Nanobody changes at a helical surface of HpaR

The nanobody covered a helical surface of HpaR, the homoprotocatechuate degradation operon regulator from Burkholderiales. There, a stretch rich in charged side chains lay beside a patch of glycine, leucine and aromatic residues.

Target sequence: MSPNTSSLRRPERIDALLLFRLSKIVSLGGSIVTRLCEGGYGITRREWAVLAILVTQDRLSWTEVAQRAELDDARLSRAVSSLVAKGLAQKTSDPNRHVHLASTERGQDLYAEIFPFTQAIHTQLLENLDDTSVKALDHALSVVHAQAERLARESALPKADRRLGRGRSPTS

Starting nanobody: QVQLVESGGGLVQPGRSLRLSCAASGYTFDRFTRAWYRQAPGKQRELVASIDFFGITKYADSVKGRFTISRDNGKNTVYLQMNSLKPEDTAVYYCNVANGRYWGQGTQVTVSS

Predicted starting complex, target first:
């Protein structure tokens, strides 16, 4: 148990839960990246994520991109269509009519421009940690990530009703 | 095809000024970081100055207060004004766009008596 009364092992309120704390950090960091992409470069954060996958990896199938971006088909289709319209990505077909996705020269140019800004944000997020804390954080993230993958595979919980999570309310 | 053409290099005496230009063609770079690098014989290429999309500039410590980077997006051109030149500024100066994606051929700057 933390000597500063943090109970990361035994959270007693929703805002002490690991996932809730991480979601707040992701939301704040994500808003900075969103402002960079949308305010400076004319793409959404989702489009940036898809573009980055296409630039850093060889020719990918639709399914591979969807998995790596963690997008359903509808969201991926919208992001890919937008990137293609902007000249940043392209669809190609092989003789078996499988659709593959790749970045264009323009997409690679844009990735090279944006990525250093994201590295600067990353560096600033860590700047108040010493090297020992950074190493411990890196290790802890790896261990927790592997555990989350295991729990997701082994869930006995019912499937989610995705309509509830769309932010709609009959009384709103 | 992207092309970057540097001009304005030459031989000058210490204390004098030069203005380098880099004209880009084949693509419009108004949203991209533009930079000047230099490489002296036997040394690694180093950043001299950069200007990003938002107009934020960075300079090597050795040139602060003496060099000024600027741009003219209407001419797709970036400039380096080099004042109070020193022998240590002798190098080949390279234009760079998009954080290492495109490089010019380089222009020689030589500062000697």

All structures, contacts and rankings here were computed predictions, and none was measured in a lab. Residues are numbered sequentially along each chain, not by an antibody scheme. Each step changed the best nanobody so far, called the reference, and was compared with it. The changes came in pairs, so their individual effects could only be inferred.

1. R31W and F32Y changed neighbours in CDR1. R31 had hydrogen-bonded to the backbone of target G40, and F32 had rested against target D109 and E113. The variant ranked lower and was dropped. It could not be placed reliably on HpaR, perhaps because tryptophan could not reproduce arginine's backbone bond, or because the tyrosine hydroxyl fitted poorly among the acids.

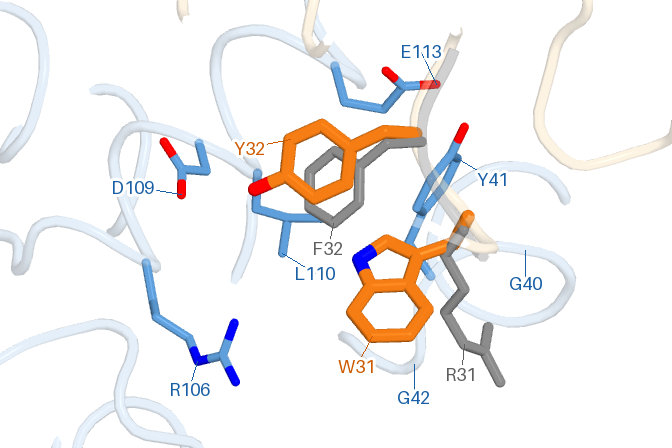
R31W and F32Y overlaid on the reference pose near target G40, D109 and E113, with old side chains gray, new ones orange and target residues blue. Throughout, dashed lines are the polar contacts of just the one model drawn; the text goes by what most predictions agree on, which may be fewer bonds.

2. Y27S and T33S put two serines in CDR1, where Y27 had leaned on target R106 and T33 had hydrogen-bonded to target E113 through both backbone and side chain. This design ranked higher and became the reference. S33 kept both bonds, and S27 formed a hydrogen bond to target R106. The backbone of binder T28 also bonded to that arginine, while binder F32 gained contact with target R106 and L110. Removing the bulky tyrosine may have let the loop settle closer to the helix.

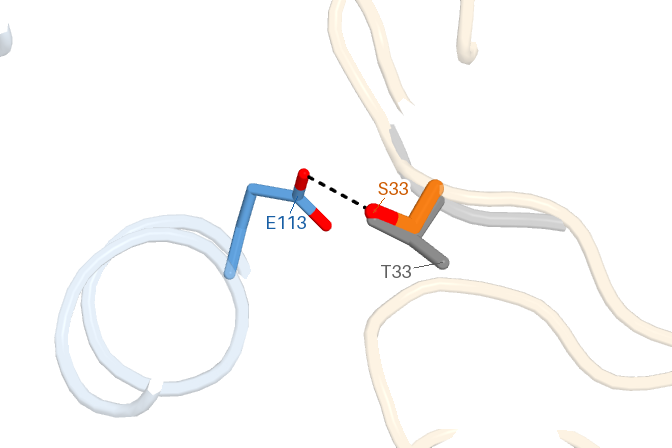
T33S beside target E113.

3. S27G and R31A trimmed two CDR1 side chains. S27 had bonded to target R106, while R31 had bonded to the backbone of target G40 and touched target Y41. The pair ranked far lower and was not kept. No dependable binding position emerged, plausibly because neither glycine nor alanine could supply those side-chain hydrogen bonds.

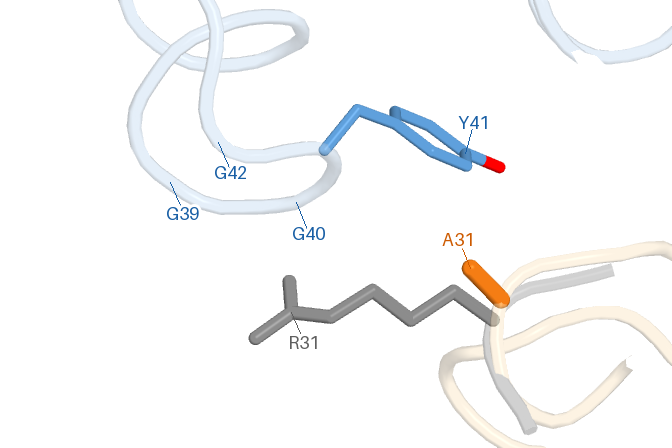
R31A overlaid on the reference pose near target G40 and Y41.

4. R31P replaced the CDR1 arginine that met target G40 and Y41, and D52E lengthened the CDR2 acid lying against target F117. The result ranked far lower, so the reference stood. The nanobody's placement became uncertain. Proline cannot donate a hydrogen bond and may have bent the loop, although the longer acid could also have interfered.

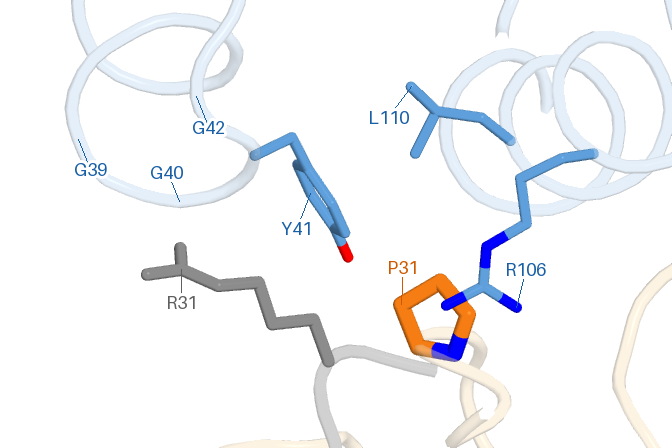
R31P overlaid on the reference pose near target G40, Y41 and R106.

5. R31H altered the same CDR1 contact with target G40 and Y41, while F54L replaced a CDR2 ring nestled among target L36, G40, Y41 and F117. Ranking far lower, the variant was set aside. It had no well-defined position on the target. Histidine may have lacked arginine's reach, and leucine may have covered the hydrophobic patch less fully than a flat ring.

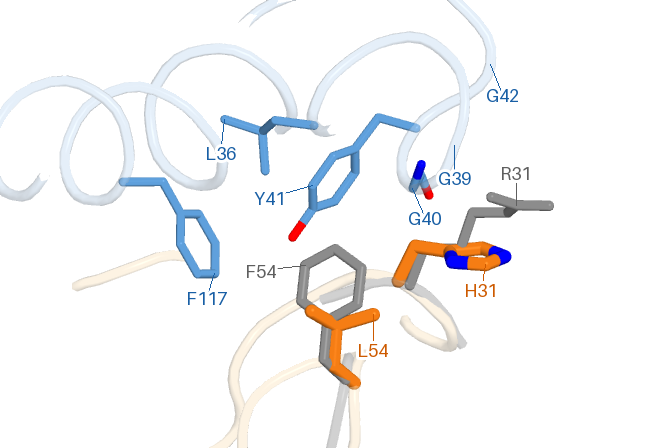
F54L and R31H overlaid on the reference pose near target L36, G40, Y41 and F117.

6. F29H and F32R made two CDR1 positions polar. F29 had only grazed target R106 and D109, whereas F32 had sat against target R106, D109, L110 and E113. These changes ranked far lower and were discarded. The prediction gave no reliable complex. Despite the nearby acids, position 32 seemed to need a nonpolar surface more than a positive charge, though losing F29 could also have disturbed the loop.

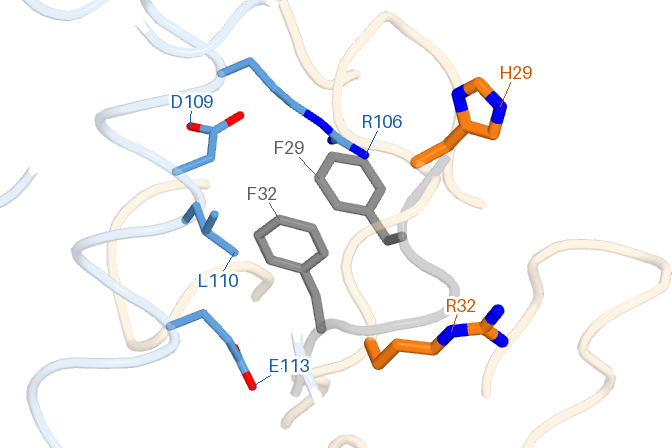
F32R and F29H overlaid on the reference pose near target R106, D109, L110 and E113.

7. R31H came with F32W in CDR1, where R31 had engaged target G40 and Y41, and F32 had touched target R106, D109, L110 and E113. The reference stayed, as this combination ranked far lower. Its placement was unresolved. Tryptophan may have been too large for the site, but R31H had also appeared in step 5 and could have accounted for the drop.

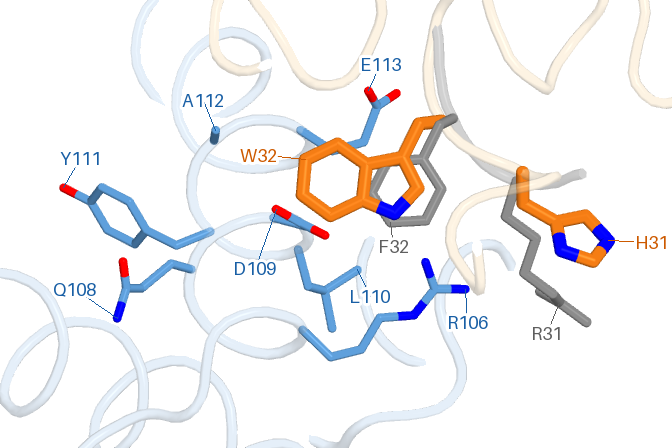
F32W and R31H overlaid on the reference pose near target R106, D109, L110 and E113.

8. S33T restored threonine in CDR1, and Y102K put lysine in CDR3. S33 had hydrogen-bonded to target E113, and Y102 had touched and hydrogen-bonded to target D109. The design ranked far higher, and both changes were carried forward. T33 preserved the bonds to target E113, while K102 formed salt bridges with target E105 and D109. Binder R31 gained packing against target G40 and binder A98 against target D109, though binder N99 lost its bond to target E113. Pairing a positive charge with the acids was the likeliest benefit, with possible help from threonine's methyl group.

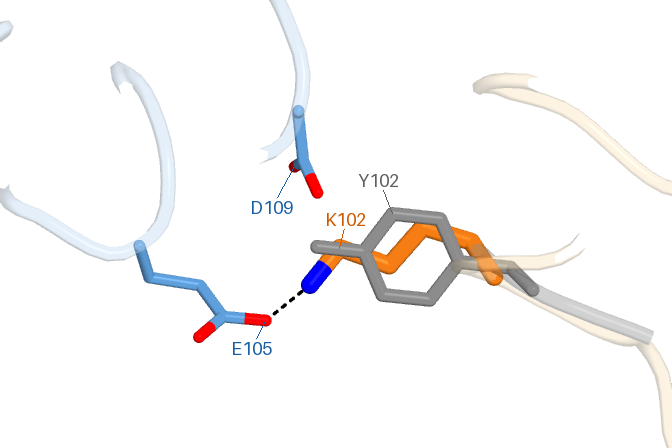
Y102K beside target E105 and D109.

9. R31Y and T33K changed the CDR1 residues that had hydrogen-bonded to the backbone of target G40 and to target E113, respectively. The variant ranked far lower and was left behind. No trustworthy interface was predicted. Lysine could in principle pair with glutamate, but it may have been too long for a spot where the binder's backbone already met the acid. The loss of R31 was an equally plausible cause.

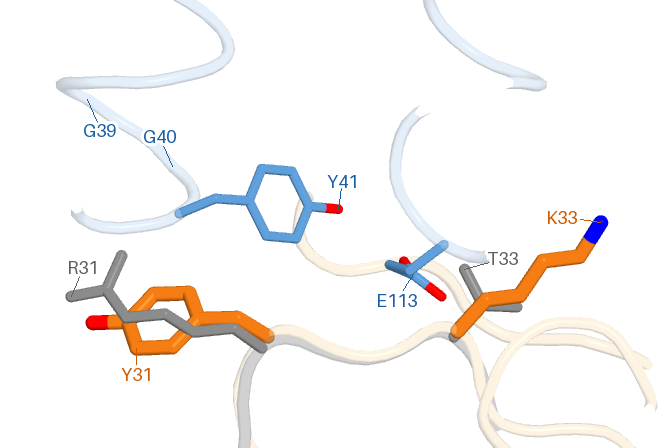
R31Y and T33K overlaid on the reference pose near target G40, Y41 and E113.

10. D52Q and F54L both fell in CDR2. D52 had touched target F117, and F54 in this reference had touched target L36 and F117. Together they ranked far lower, and neither was retained. The binding position was again in doubt. F54L was shared with step 5, which suggested that the ring mattered, although glutamine's extra length may have contributed.

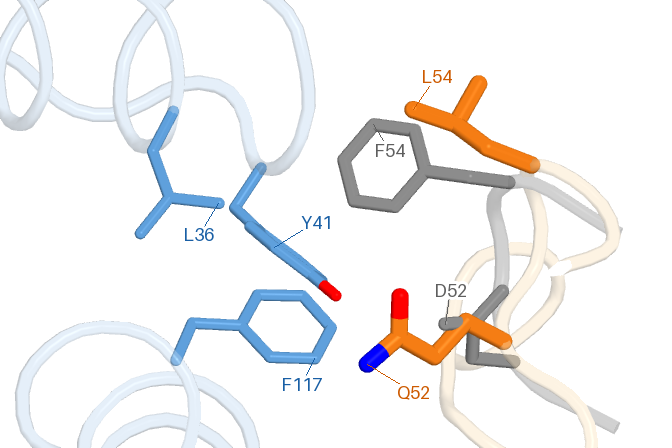
F54L and D52Q with target L36, Y41 and F117.

11. F32L replaced the CDR1 ring lying on target R106, D109, L110 and E113, and K102Y reverted the CDR3 lysine that bridged target E105 and D109. This ranked far lower than the reference, which was kept. The nanobody had no convincing placement. Tyrosine gave up the salt bridges, but earlier designs had docked with Y102, so losing the F32 ring probably added to the damage.

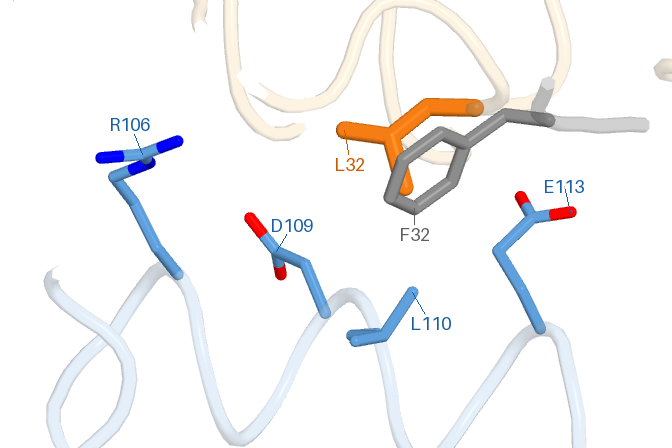
F32L with target R106, D109, L110 and E113.

12. S27V removed the CDR1 hydroxyl bonded to target R106, and A98S added a hydroxyl to the CDR3 alanine touching target D109. The pair ranked far lower and went no further. New contacts could not be assigned with confidence. Valine could not have kept the side-chain bond, and serine may have brought an unsatisfied polar group into a tight space.

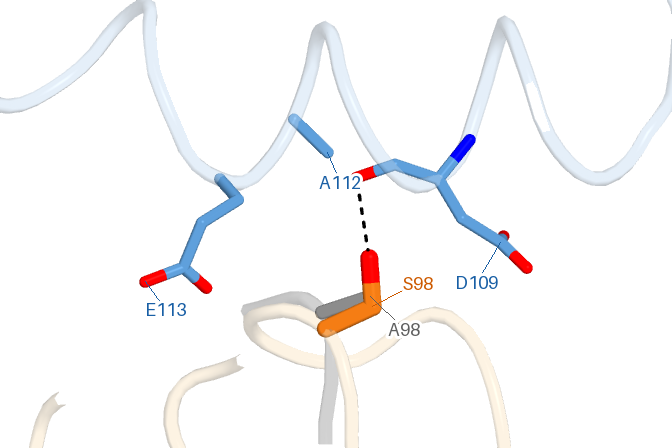
A98S with target D109, A112 and E113.

13. A98I and R101I placed two isoleucines in CDR3. A98 had touched target D109. R101 had formed salt bridges with target E105 and D109, bonded to target Q108 and lain along target A112. The design ranked far lower and was rejected. It lacked a reliable pose, probably reflecting lost charge pairing, crowding at position 98, or both.

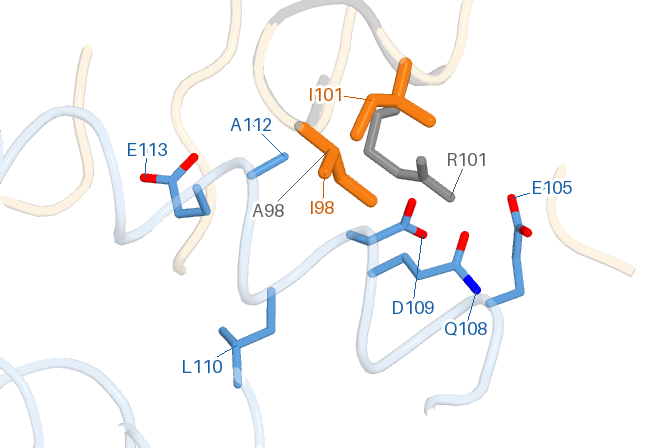
R101I and A98I overlaid on the reference pose near target E105, Q108, D109 and A112.

14. D52Y in CDR2 and A98N in CDR3 enlarged residues that had rested on target F117 and D109, respectively. They ranked far lower, leaving the reference unchanged. The complex could not be modelled with confidence. A tyrosine might have stacked on the target's phenylalanine, but one or both positions apparently had little room to spare.

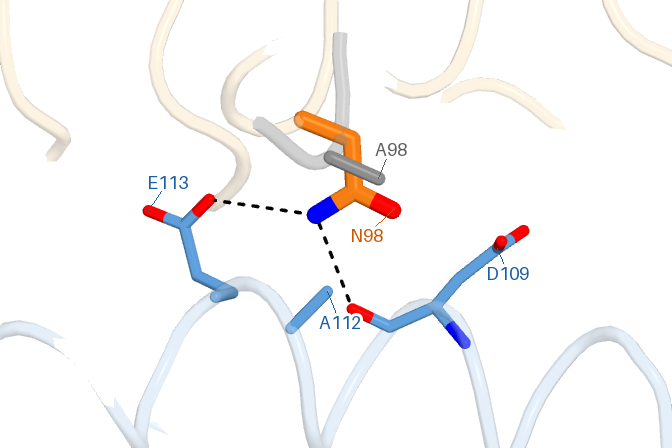
A98N with target D109, A112 and E113.

15. D52T replaced the CDR2 acid against target F117, and K102R replaced the CDR3 lysine paired with target E105 and D109. The variant ranked higher and took over as the reference. T52 and R102 kept their predecessors' contacts. Binder N99 traded its hydrogen bond to the backbone of target A112 for packing against target A112 and P116. The contacts did not clearly explain the gain. A small neutral residue may have suited the target's ring better, or arginine may have spanned the acids more easily.

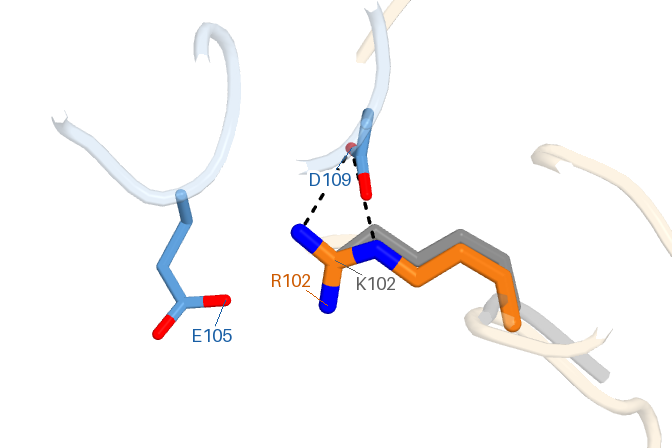
K102R beside target E105 and D109.

16. F29L changed a CDR1 residue that had only brushed target R106 and D109, and N99Y enlarged the CDR3 residue against target A112 and P116. The result ranked far lower and was not adopted. The nanobody shifted, with Y99 meeting target E113 and P116 and L29 making no consistent contact. Binder T28 lost its bond to target R106, binder F32 lost contact with that arginine, and binder R31 stopped packing against target G40. The tyrosine may have levered CDR1 away, or F29 may have been supporting that loop from within.

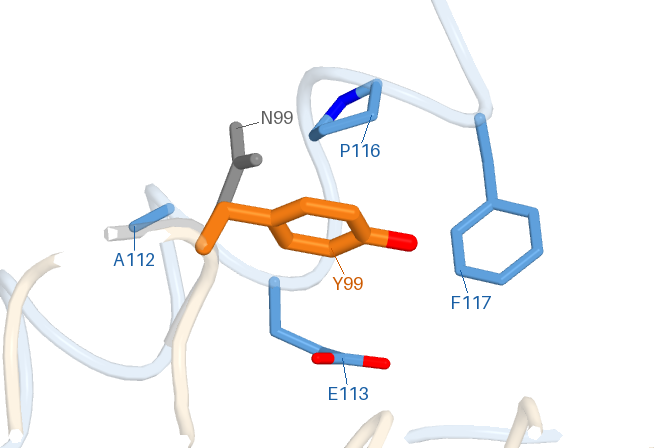
N99Y with target A112, E113, P116 and F117.

The best design came from step 15. It carried Y27S, D52T and Y102R, with position 33 back at its original threonine. It ranked far higher than the start, and its interface was predicted with confidence.

Final nanobody: QVQLVESGGGLVQPGRSLRLSCAASGSTFDRFTRAWYRQAPGKQRELVASITFFGITKYADSVKGRFTISRDNGKNTVYLQMNSLKPEDTAVYYCNVANGRRWGQGTQVTVSS

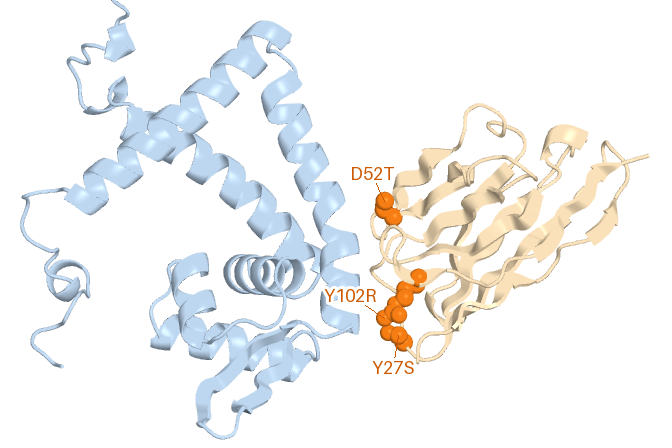
The whole final complex, with HpaR pale blue, the nanobody pale orange and the side chains that differ from the start as orange spheres.

The predictions favored a binder that met the target's acids, E105 and D109, with long positive side chains at CDR3 positions 101 and 102. In CDR1 they favored serine at 27 to bond with target R106, arginine at 31 to reach the backbone of target G40, phenylalanine at 32 to lie on the helix around target L110, and threonine or serine at 33 to bond with target E113. In CDR2, phenylalanines at 53 (never varied) and 54 covered the patch around target G40, with a compact threonine at 52 beside target F117.

The predictions disfavored every variant that replaced binder F29, R31, F32, F54 or R101, removed the hydroxyl at 27, put lysine at 33, or placed a longer side chain at 52, 98 or 99. Each of those changes had a partner, so the evidence was strongest where the pattern recurred: keep arginine at 31, phenylalanine at 32, and small side chains at 52 and 98.